Client: The target is DNA polymerase III subunit delta from Mycoplasma: MYFVYSEDFFLMNQKIDEIIKKNQNKDNCEIKTFSLTEDDFNDIYDNVTNFSFFSDQTIIVISEAYFVNESKTSFNKNFSLTKLTEMIKNKNPNNIVIFSMNSNKFSKKLKIAKFIEQNCNVIYLKPYDQKQTIDYIIKYLNSKNKKIDNKLANEIYNYLPNDLQTITNELNKLASLSSELDLDIIKNVFAKYHQDDVFMLVDAFISNDISKFIKLYKDYVSINDDIIALISLLETNLTFYRDVLILKQQFLSQQEISSMLNSHPYRVKLAMNNKYNIKQLNDKIKIVYKIFKGIISSEMDKNIIVEYELIKNMGG

The starting design is a 65-residue minibinder: SKELMKFLKKEFAAAMDAIYSPIMEVSEKIDDGENPDENKRLLKRLYELLDATYAAMQEVDRAGR

Predicted structure:
Amino acid sequence: MYFVYSEDFFLMNQKIDEIIKKNQNKDNCEIKTFSLTEDDFNDIYDNVTNFSFFSDQTIIVISEAYFVNESKTSFNKNFSLTKLTEMIKNKNPNNIVIFSMNSNKFSKKLKIAKFIEQNCNVIYLKPYDQKQTIDYIIKYLNSKNKKIDNKLANEIYNYLPNDLQTITNELNKLASLSSELDLDIIKNVFAKYHQDDVFMLVDAFISNDISKFIKLYKDYVSINDDIIALISLLETNLTFYRDVLILKQQFLSQQEISSMLNSHPYRVKLAMNNKYNIKQLNDKIKIVYKIFKGIISSEMDKNIIVEYELIKNMGG
Amino acid sequence: SKELMKFLKKEFAAAMDAIYSPIMEVSEKIDDGENPDENKRLLKRLYELLDATYAAMQEVDRAGR
Repeated sequence: MYFVYSEDFFLMNQKIDEIIKKNQNKDNCEIKTFSLTEDDFNDIYDNVTNFSFFSDQTIIVISEAYFVNESKTSFNKNFSLTKLTEMIKNKNPNNIVIFSMNSNKFSKKLKIAKFIEQNCNVIYLKPYDQKQTIDYIIKYLNSKNKKIDNKLANEIYNYLPNDLQTITNELNKLASLSSELDLDIIKNVFAKYHQDDVFMLVDAFISNDISKFIKLYKDYVSINDDIIALISLLETNLTFYRDVLILKQQFLSQQEISSMLNSHPYRVKLAMNNKYNIKQLNDKIKIVYKIFKGIISSEMDKNIIVEYELIKNMGG
Repeated sequence: SKELMKFLKKEFAAAMDAIYSPIMEVSEKIDDGENPDENKRLLKRLYELLDATYAAMQEVDRAGR
């Protein structure tokens, strides 16, 4: 019997899959999944303790095992610690039981937690830090016959959200390419994740969050040397957010707006959750046009014009 | 002279960049609730300095044409 817990849902499920594969020793193995919060505990109990006519082995995964957590959890009907203890004692020896909990809060002072430690192999999976994530990227791509150095692995890490499921999905895209990986390929494949960075930059500008804007702006220009592209990007996104808000006021859904504007639903979702009104967006759009006009009418360094006008607008 | 104008453009650009860092730091302190009245007053002075520096850069640009 196993108890697997982690704050990281991806690592937890990866370990559960590993345990399942390790314990599939029979030709006729059935895998059943239950949740302590969604399923009747009598059904879980019956499946753990009873013999199956159709399988030589049953592996039973029981999620939401928060009974070792001091926080109050609302379990589904017929659950009790007494029945849980009975189920574990009466487990069919042919069945493998895997408990899981998406949390790091395993309270060893609880009597039930001590019982679990005595009867289960308890496995905690610590979330990865930056170095471990970069090592994972290298190892994963190597396993797919795509060798990369530490420099490229750092670039991949910097482009992606710190979420192992998302990282793994994107690494599969890189692994499917026939060509060797370089920085230009990474930039092209991960263009989607610039949308999240752009949203944060635009949000900081609209909200007059000076410190966040300066930080995000400096990060952006360190990678991108085309300041005209930045101003065009701000104009395009400010206009998009305004158009989404106009359509939202007409009670169109996220999917309807996405279809009308020919835009990804996620981009529409970000714009719809924006708490700024159309007037605020129009005022910011006017500053973008002032900057464009200033760039055309001056021989000054475009970066200085852009930086000054944006930063002044937020403070002044 | 052309050499003086190039020097001034470089020096004013460096001054602008040097003003942005204190603006960021003081803005963070205001957001964190640290001495907000004093830091808002300081931020206003930093923006006045930024405006003056930018105006000087515009004069140098105009004179260098």

Where do they meet?

Consultant: On a mostly helical patch. Residues numbered above 200 here are the target's; the rest are the binder's. Ile210, Ile214, Met300, Ile304, Tyr308 and Ile311 form a hydrophobic surface, with charged neighbors including Asp209, Glu299, Glu307 and Lys312. The binder lays two helices across it. All structures and binding effects here are computed predictions, not laboratory measurements.

Client: The first trial is Y47F, in helix 2. Tyr47 rests against Ile210, Ile311, Lys312 and Gly315, and hydrogen-bonds to the Ile311 backbone. What happens?

Consultant: Predicted binding is greatly improved, and this becomes the working design. Phe47 keeps those neighbors without the hydrogen bond, and the binder's Asp51 now packs against Lys312. The hydroxyl probably costs more to strip of water than its bond repays.

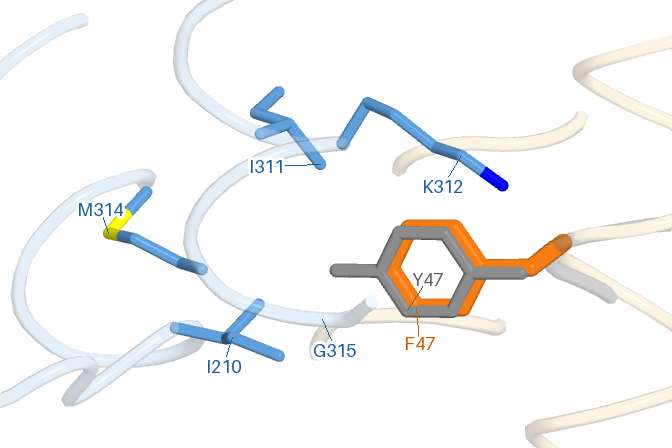
Y47F beside Ile210, Ile311, Lys312 and Gly315, with the old side chain gray, the new one orange and target residues blue. Here and below, any dashes link polar atoms that lie close in one sampled model; the description keeps to bonds found in a majority of the models.

Client: What about M24A in helix 1, where Met24 touches Ser211, Ile214 and Lys215?

Consultant: It is a better predicted binder, so the change is kept. Ala24 still meets Ser211 and Ile214, though not Lys215. A small side chain may let the helix settle more comfortably here.

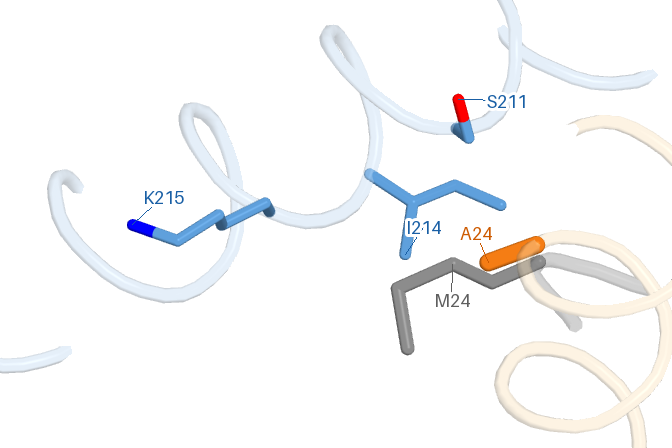
M24A with target residues Ser211, Ile214 and Lys215.

Client: Next door, Ile23 leans on Ile214. How does I23W fare?

Consultant: Predicted binding is sharply reduced, and Ile23 stays. Trp23 touches Ile210 and Ser211 instead. Farther along the binder, Met16 loses Ile304 and Tyr308 while Phe12 picks them up, suggesting that the bulky ring displaces helix 1.

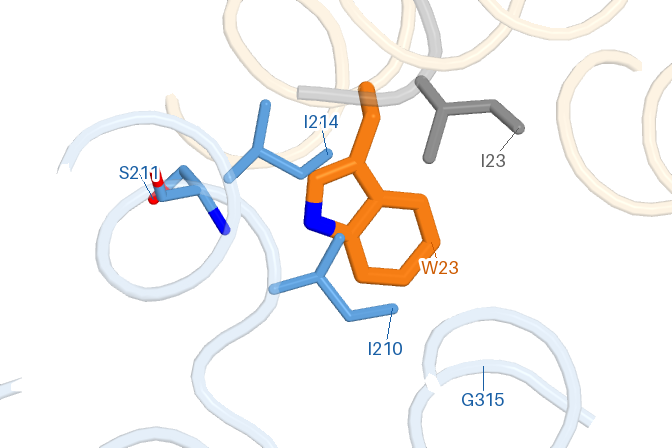
I23W with target residues Ile210, Ser211 and Ile214.

Client: Tyr20, also in helix 1, lies against Glu307 and Ile311 and hydrogen-bonds to the backbone of Tyr308. What does Y20R do?

Consultant: It is predicted to destabilize the complex severely and is dropped. Arg20 forms a salt bridge with Glu307 and touches Ile214 and Ile311, but that apparently cannot replace the ring and its backbone bond.

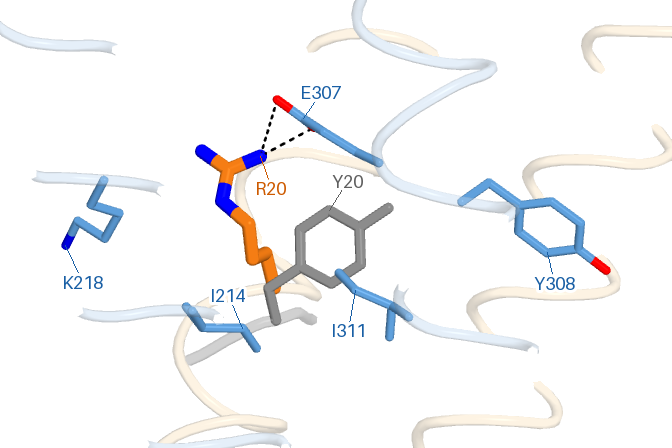
Y20R with target residues Ile214, Glu307, Tyr308 and Ile311.

Client: In the working design, Phe47 contacts Ile210, Ile311 and Gly315. And with F47N?

Consultant: That is a far poorer predicted binder, so Phe47 remains. The binder cannot be placed reliably, leaving no new contacts to interpret. A short, polar amide is presumably a poor match for those isoleucines.

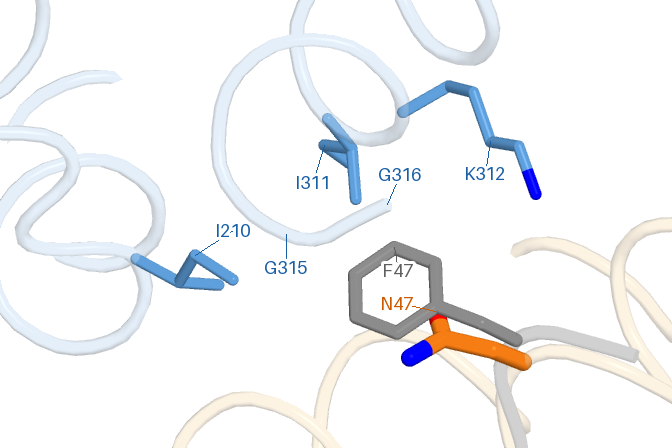
F47N with target residues Ile210, Ile311, Lys312 and Gly315.

Client: Y20L/L50M alters both helices. Tyr20 has its backbone bond and its contacts with Glu307 and Ile311, while Leu50 sits on Tyr308. What is the result?

Consultant: Predicted binding is reduced, and neither change is kept. Leu20 only grazes Ile214, Lys218, Glu307 and Ile311, whereas Met50 reaches Tyr308, Ile311 and Lys312. The binder's Ser21 also gains a hydrogen bond to Lys218. Losing the tyrosine may outweigh these gains, but the trial does not separate the two changes.

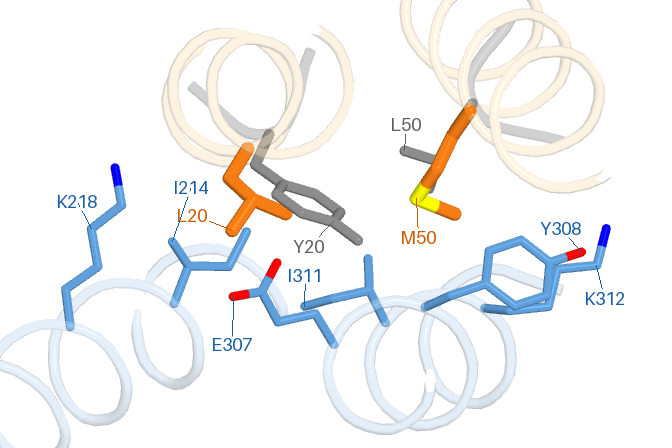
Y20L/L50M with target residues Ile214, Lys218, Glu307, Tyr308, Ile311 and Lys312.

Client: Ala24 sits against Ser211 and Ile214. How does A24H compare?

Consultant: It is predicted to destabilize the complex, so alanine stays. His24 has the same partners, and the binder's Ser27 and Asp31 now reach Ser211, but Met16 loses Ile304 and Gln58 loses Met300. With both methionine and histidine behind alanine, space here seems limited.

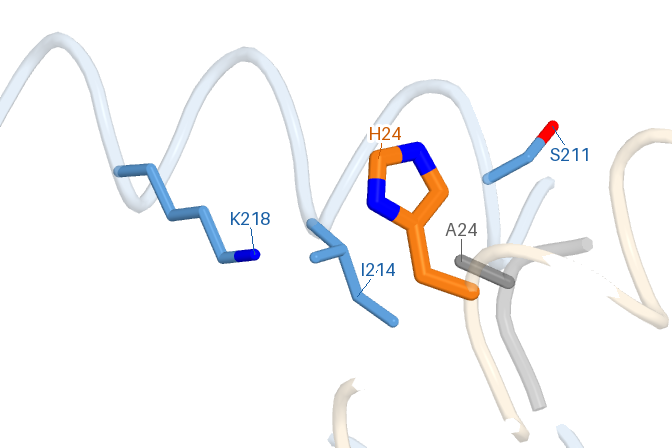
A24H with target residues Ser211, Ile214 and Lys218.

Client: Asp51 in helix 2 hydrogen-bonds to Tyr308 and forms a salt bridge with Lys312. What follows from D51Y?

Consultant: A large reduction in predicted binding, and the change is set aside. The modelled placement is too uncertain to assign contacts to Tyr51. The likely cost is the lost charge pairing, perhaps compounded by crowding from the ring.

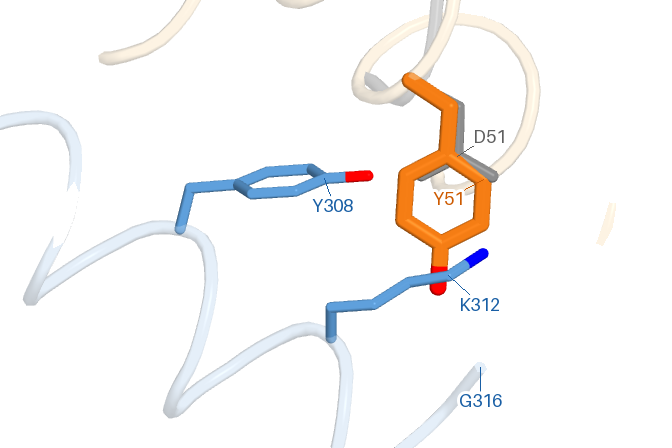
D51Y, with the variant laid onto the earlier design's pose, beside target residues Tyr308, Lys312 and Gly316.

Client: Y20W puts a larger ring where Tyr20 meets Glu307, Ile311 and the Tyr308 backbone. How does that go?

Consultant: The variant is a much poorer predicted binder than the working design. Trp20 touches Ile214, Tyr217 and Glu307, giving up Ile311 and the backbone bond. Being aromatic seems insufficient without tyrosine's shape and hydroxyl.

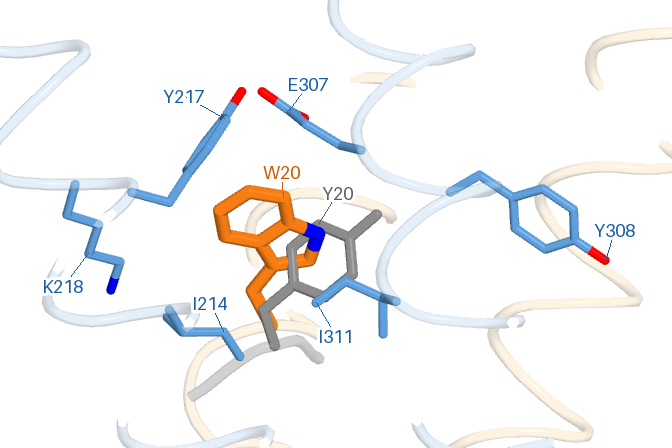
Y20W with target residues Ile214, Tyr217, Glu307, Tyr308 and Ile311.

Client: Asp31 in helix 1 lies near the target's Asp209, another negative charge. What about D31N?

Consultant: Predicted binding is essentially unchanged, and the working design keeps Asp31. Asn31 replaces the repulsion with a hydrogen bond to Asp209. The contacts do not explain why this matters so little, though water may weaken both interactions.

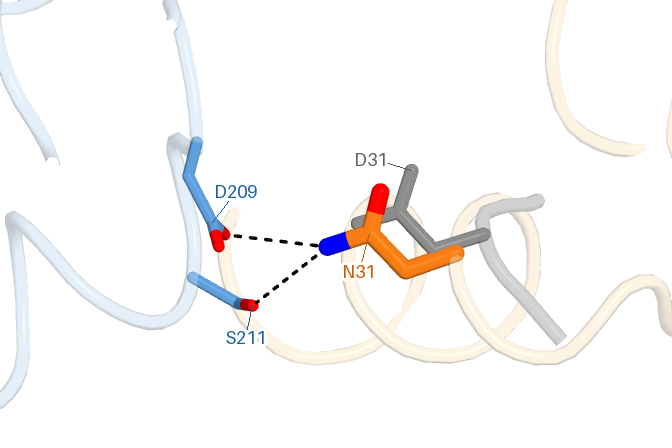
D31N with target residues Asp209 and Ser211.

Client: And Y20H, a smaller ring in place of the tyrosine that touches Glu307 and Ile311 and bonds to Tyr308?

Consultant: Predicted binding is strongly reduced, so Tyr20 is retained. His20 still contacts Glu307 and Ile311 but lacks the backbone bond, and Met16 loses Ile304. Histidine is probably too short to reach where the hydroxyl does.

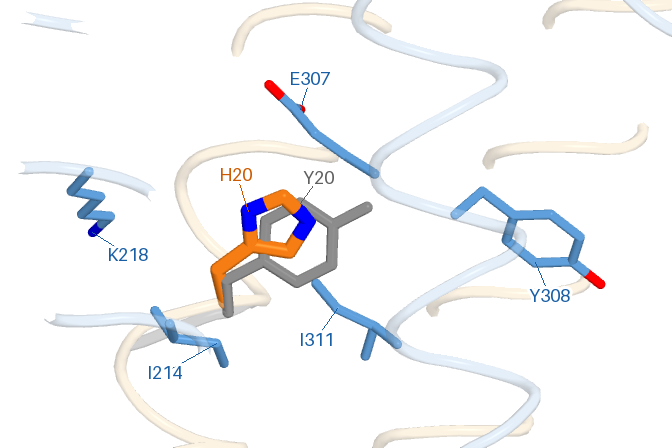
Y20H with target residues Glu307, Tyr308 and Ile311.

Client: D31K/D61V replaces two acids. Asp31 is near Asp209. Asp61, in helix 2, touches Met300 and the similarly charged Glu299, and hydrogen-bonds to the Met300 backbone. What is predicted?

Consultant: Together they are predicted to stabilize the complex, and both enter the working design. Lys31 forms a salt bridge with Asp209, while Val61 stays against Glu299 and Met300 without the repulsion or the backbone bond. Elsewhere in the binder, Lys9 pairs with Asp301 and Phe12 meets Met300, though Met16 and Met57 lose Ile304. Better charge matching is a plausible reason, but neither change can be credited alone.

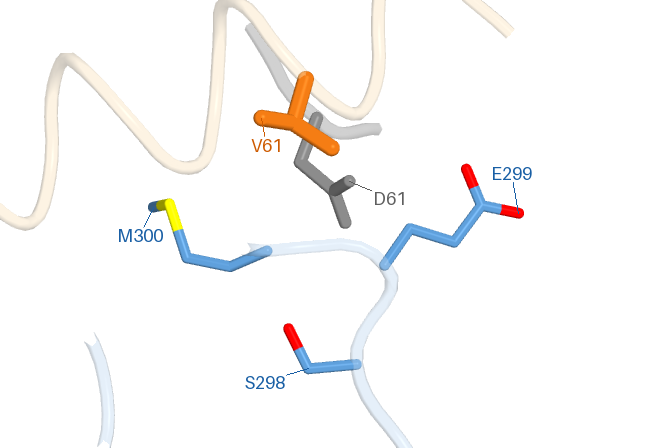
The D61V change with target residues Ser298, Glu299 and Met300.

Client: On this background, Tyr20 still contacts Glu307, Ile311 and the Tyr308 backbone. How does Y20R behave here?

Consultant: It again gives a far poorer predicted binder and is discarded. Arg20 makes only the salt bridge to Glu307, and Lys9 loses its pairing with Asp301. As before, charge appears to be no substitute for tyrosine's packing and hydrogen bond.

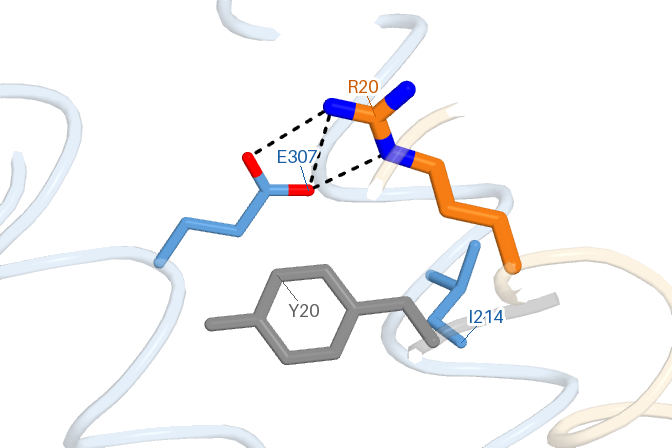
Y20R, with the old binder laid onto the new pose, beside target residues Ile214 and Glu307.

Client: Glu28 in helix 1 hydrogen-bonds to Ser211. What does E28T do?

Consultant: It leaves predicted binding about the same, so Glu28 stays. Thr28 also bonds to Ser211, which suggests that either polar side chain can serve.

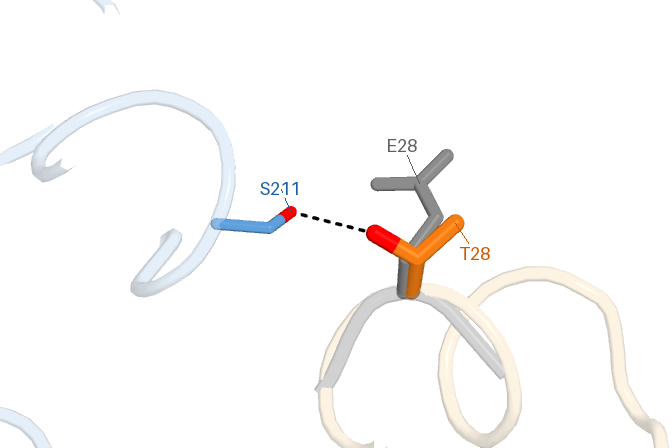
E28T with target residue Ser211.

Client: Which design comes out best overall?

Consultant: The one carrying M24A/D31K/Y47F/D61V, a far better predicted binder than the start, with a confidently modelled interface: SKELMKFLKKEFAAAMDAIYSPIAEVSEKIKDGENPDENKRLLKRLFELLDATYAAMQEVVRAGR

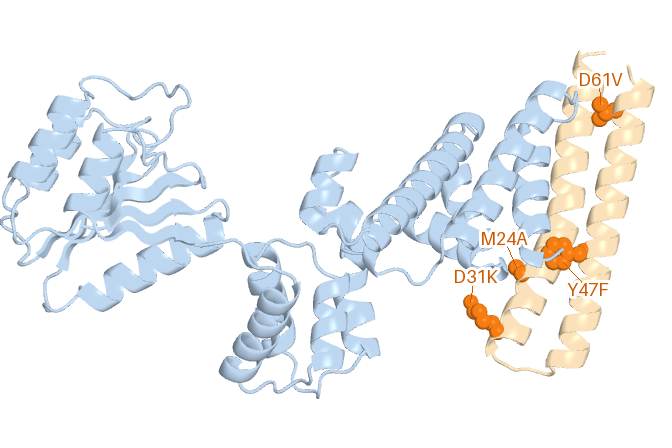
The final complex, with the target pale blue, the binder pale orange and the side chains that differ from the start as orange spheres.

Client: So what does this target want from a binder?

Consultant: The predictions favor phenylalanine at binder position 47, against Ile210 and Ile311; tyrosine at 20, reaching the Tyr308 backbone; and aspartate at 51, engaging Tyr308 and Lys312. The binder's Phe12, Met16, Leu50, Tyr54 and Met57 cover the surface from Met300 to Tyr308, although no trial changes any of them alone. A small residue is favored at 24, as is the combination of Lys31 and Val61 facing the acidic Asp209 and Glu299. Position 28 accepts glutamate or threonine.

They argue against tryptophan at 23, larger residues at 24, polar groups at 47 and tyrosine at 51, and against replacing Tyr20, even with another ring or a residue that gains a salt bridge.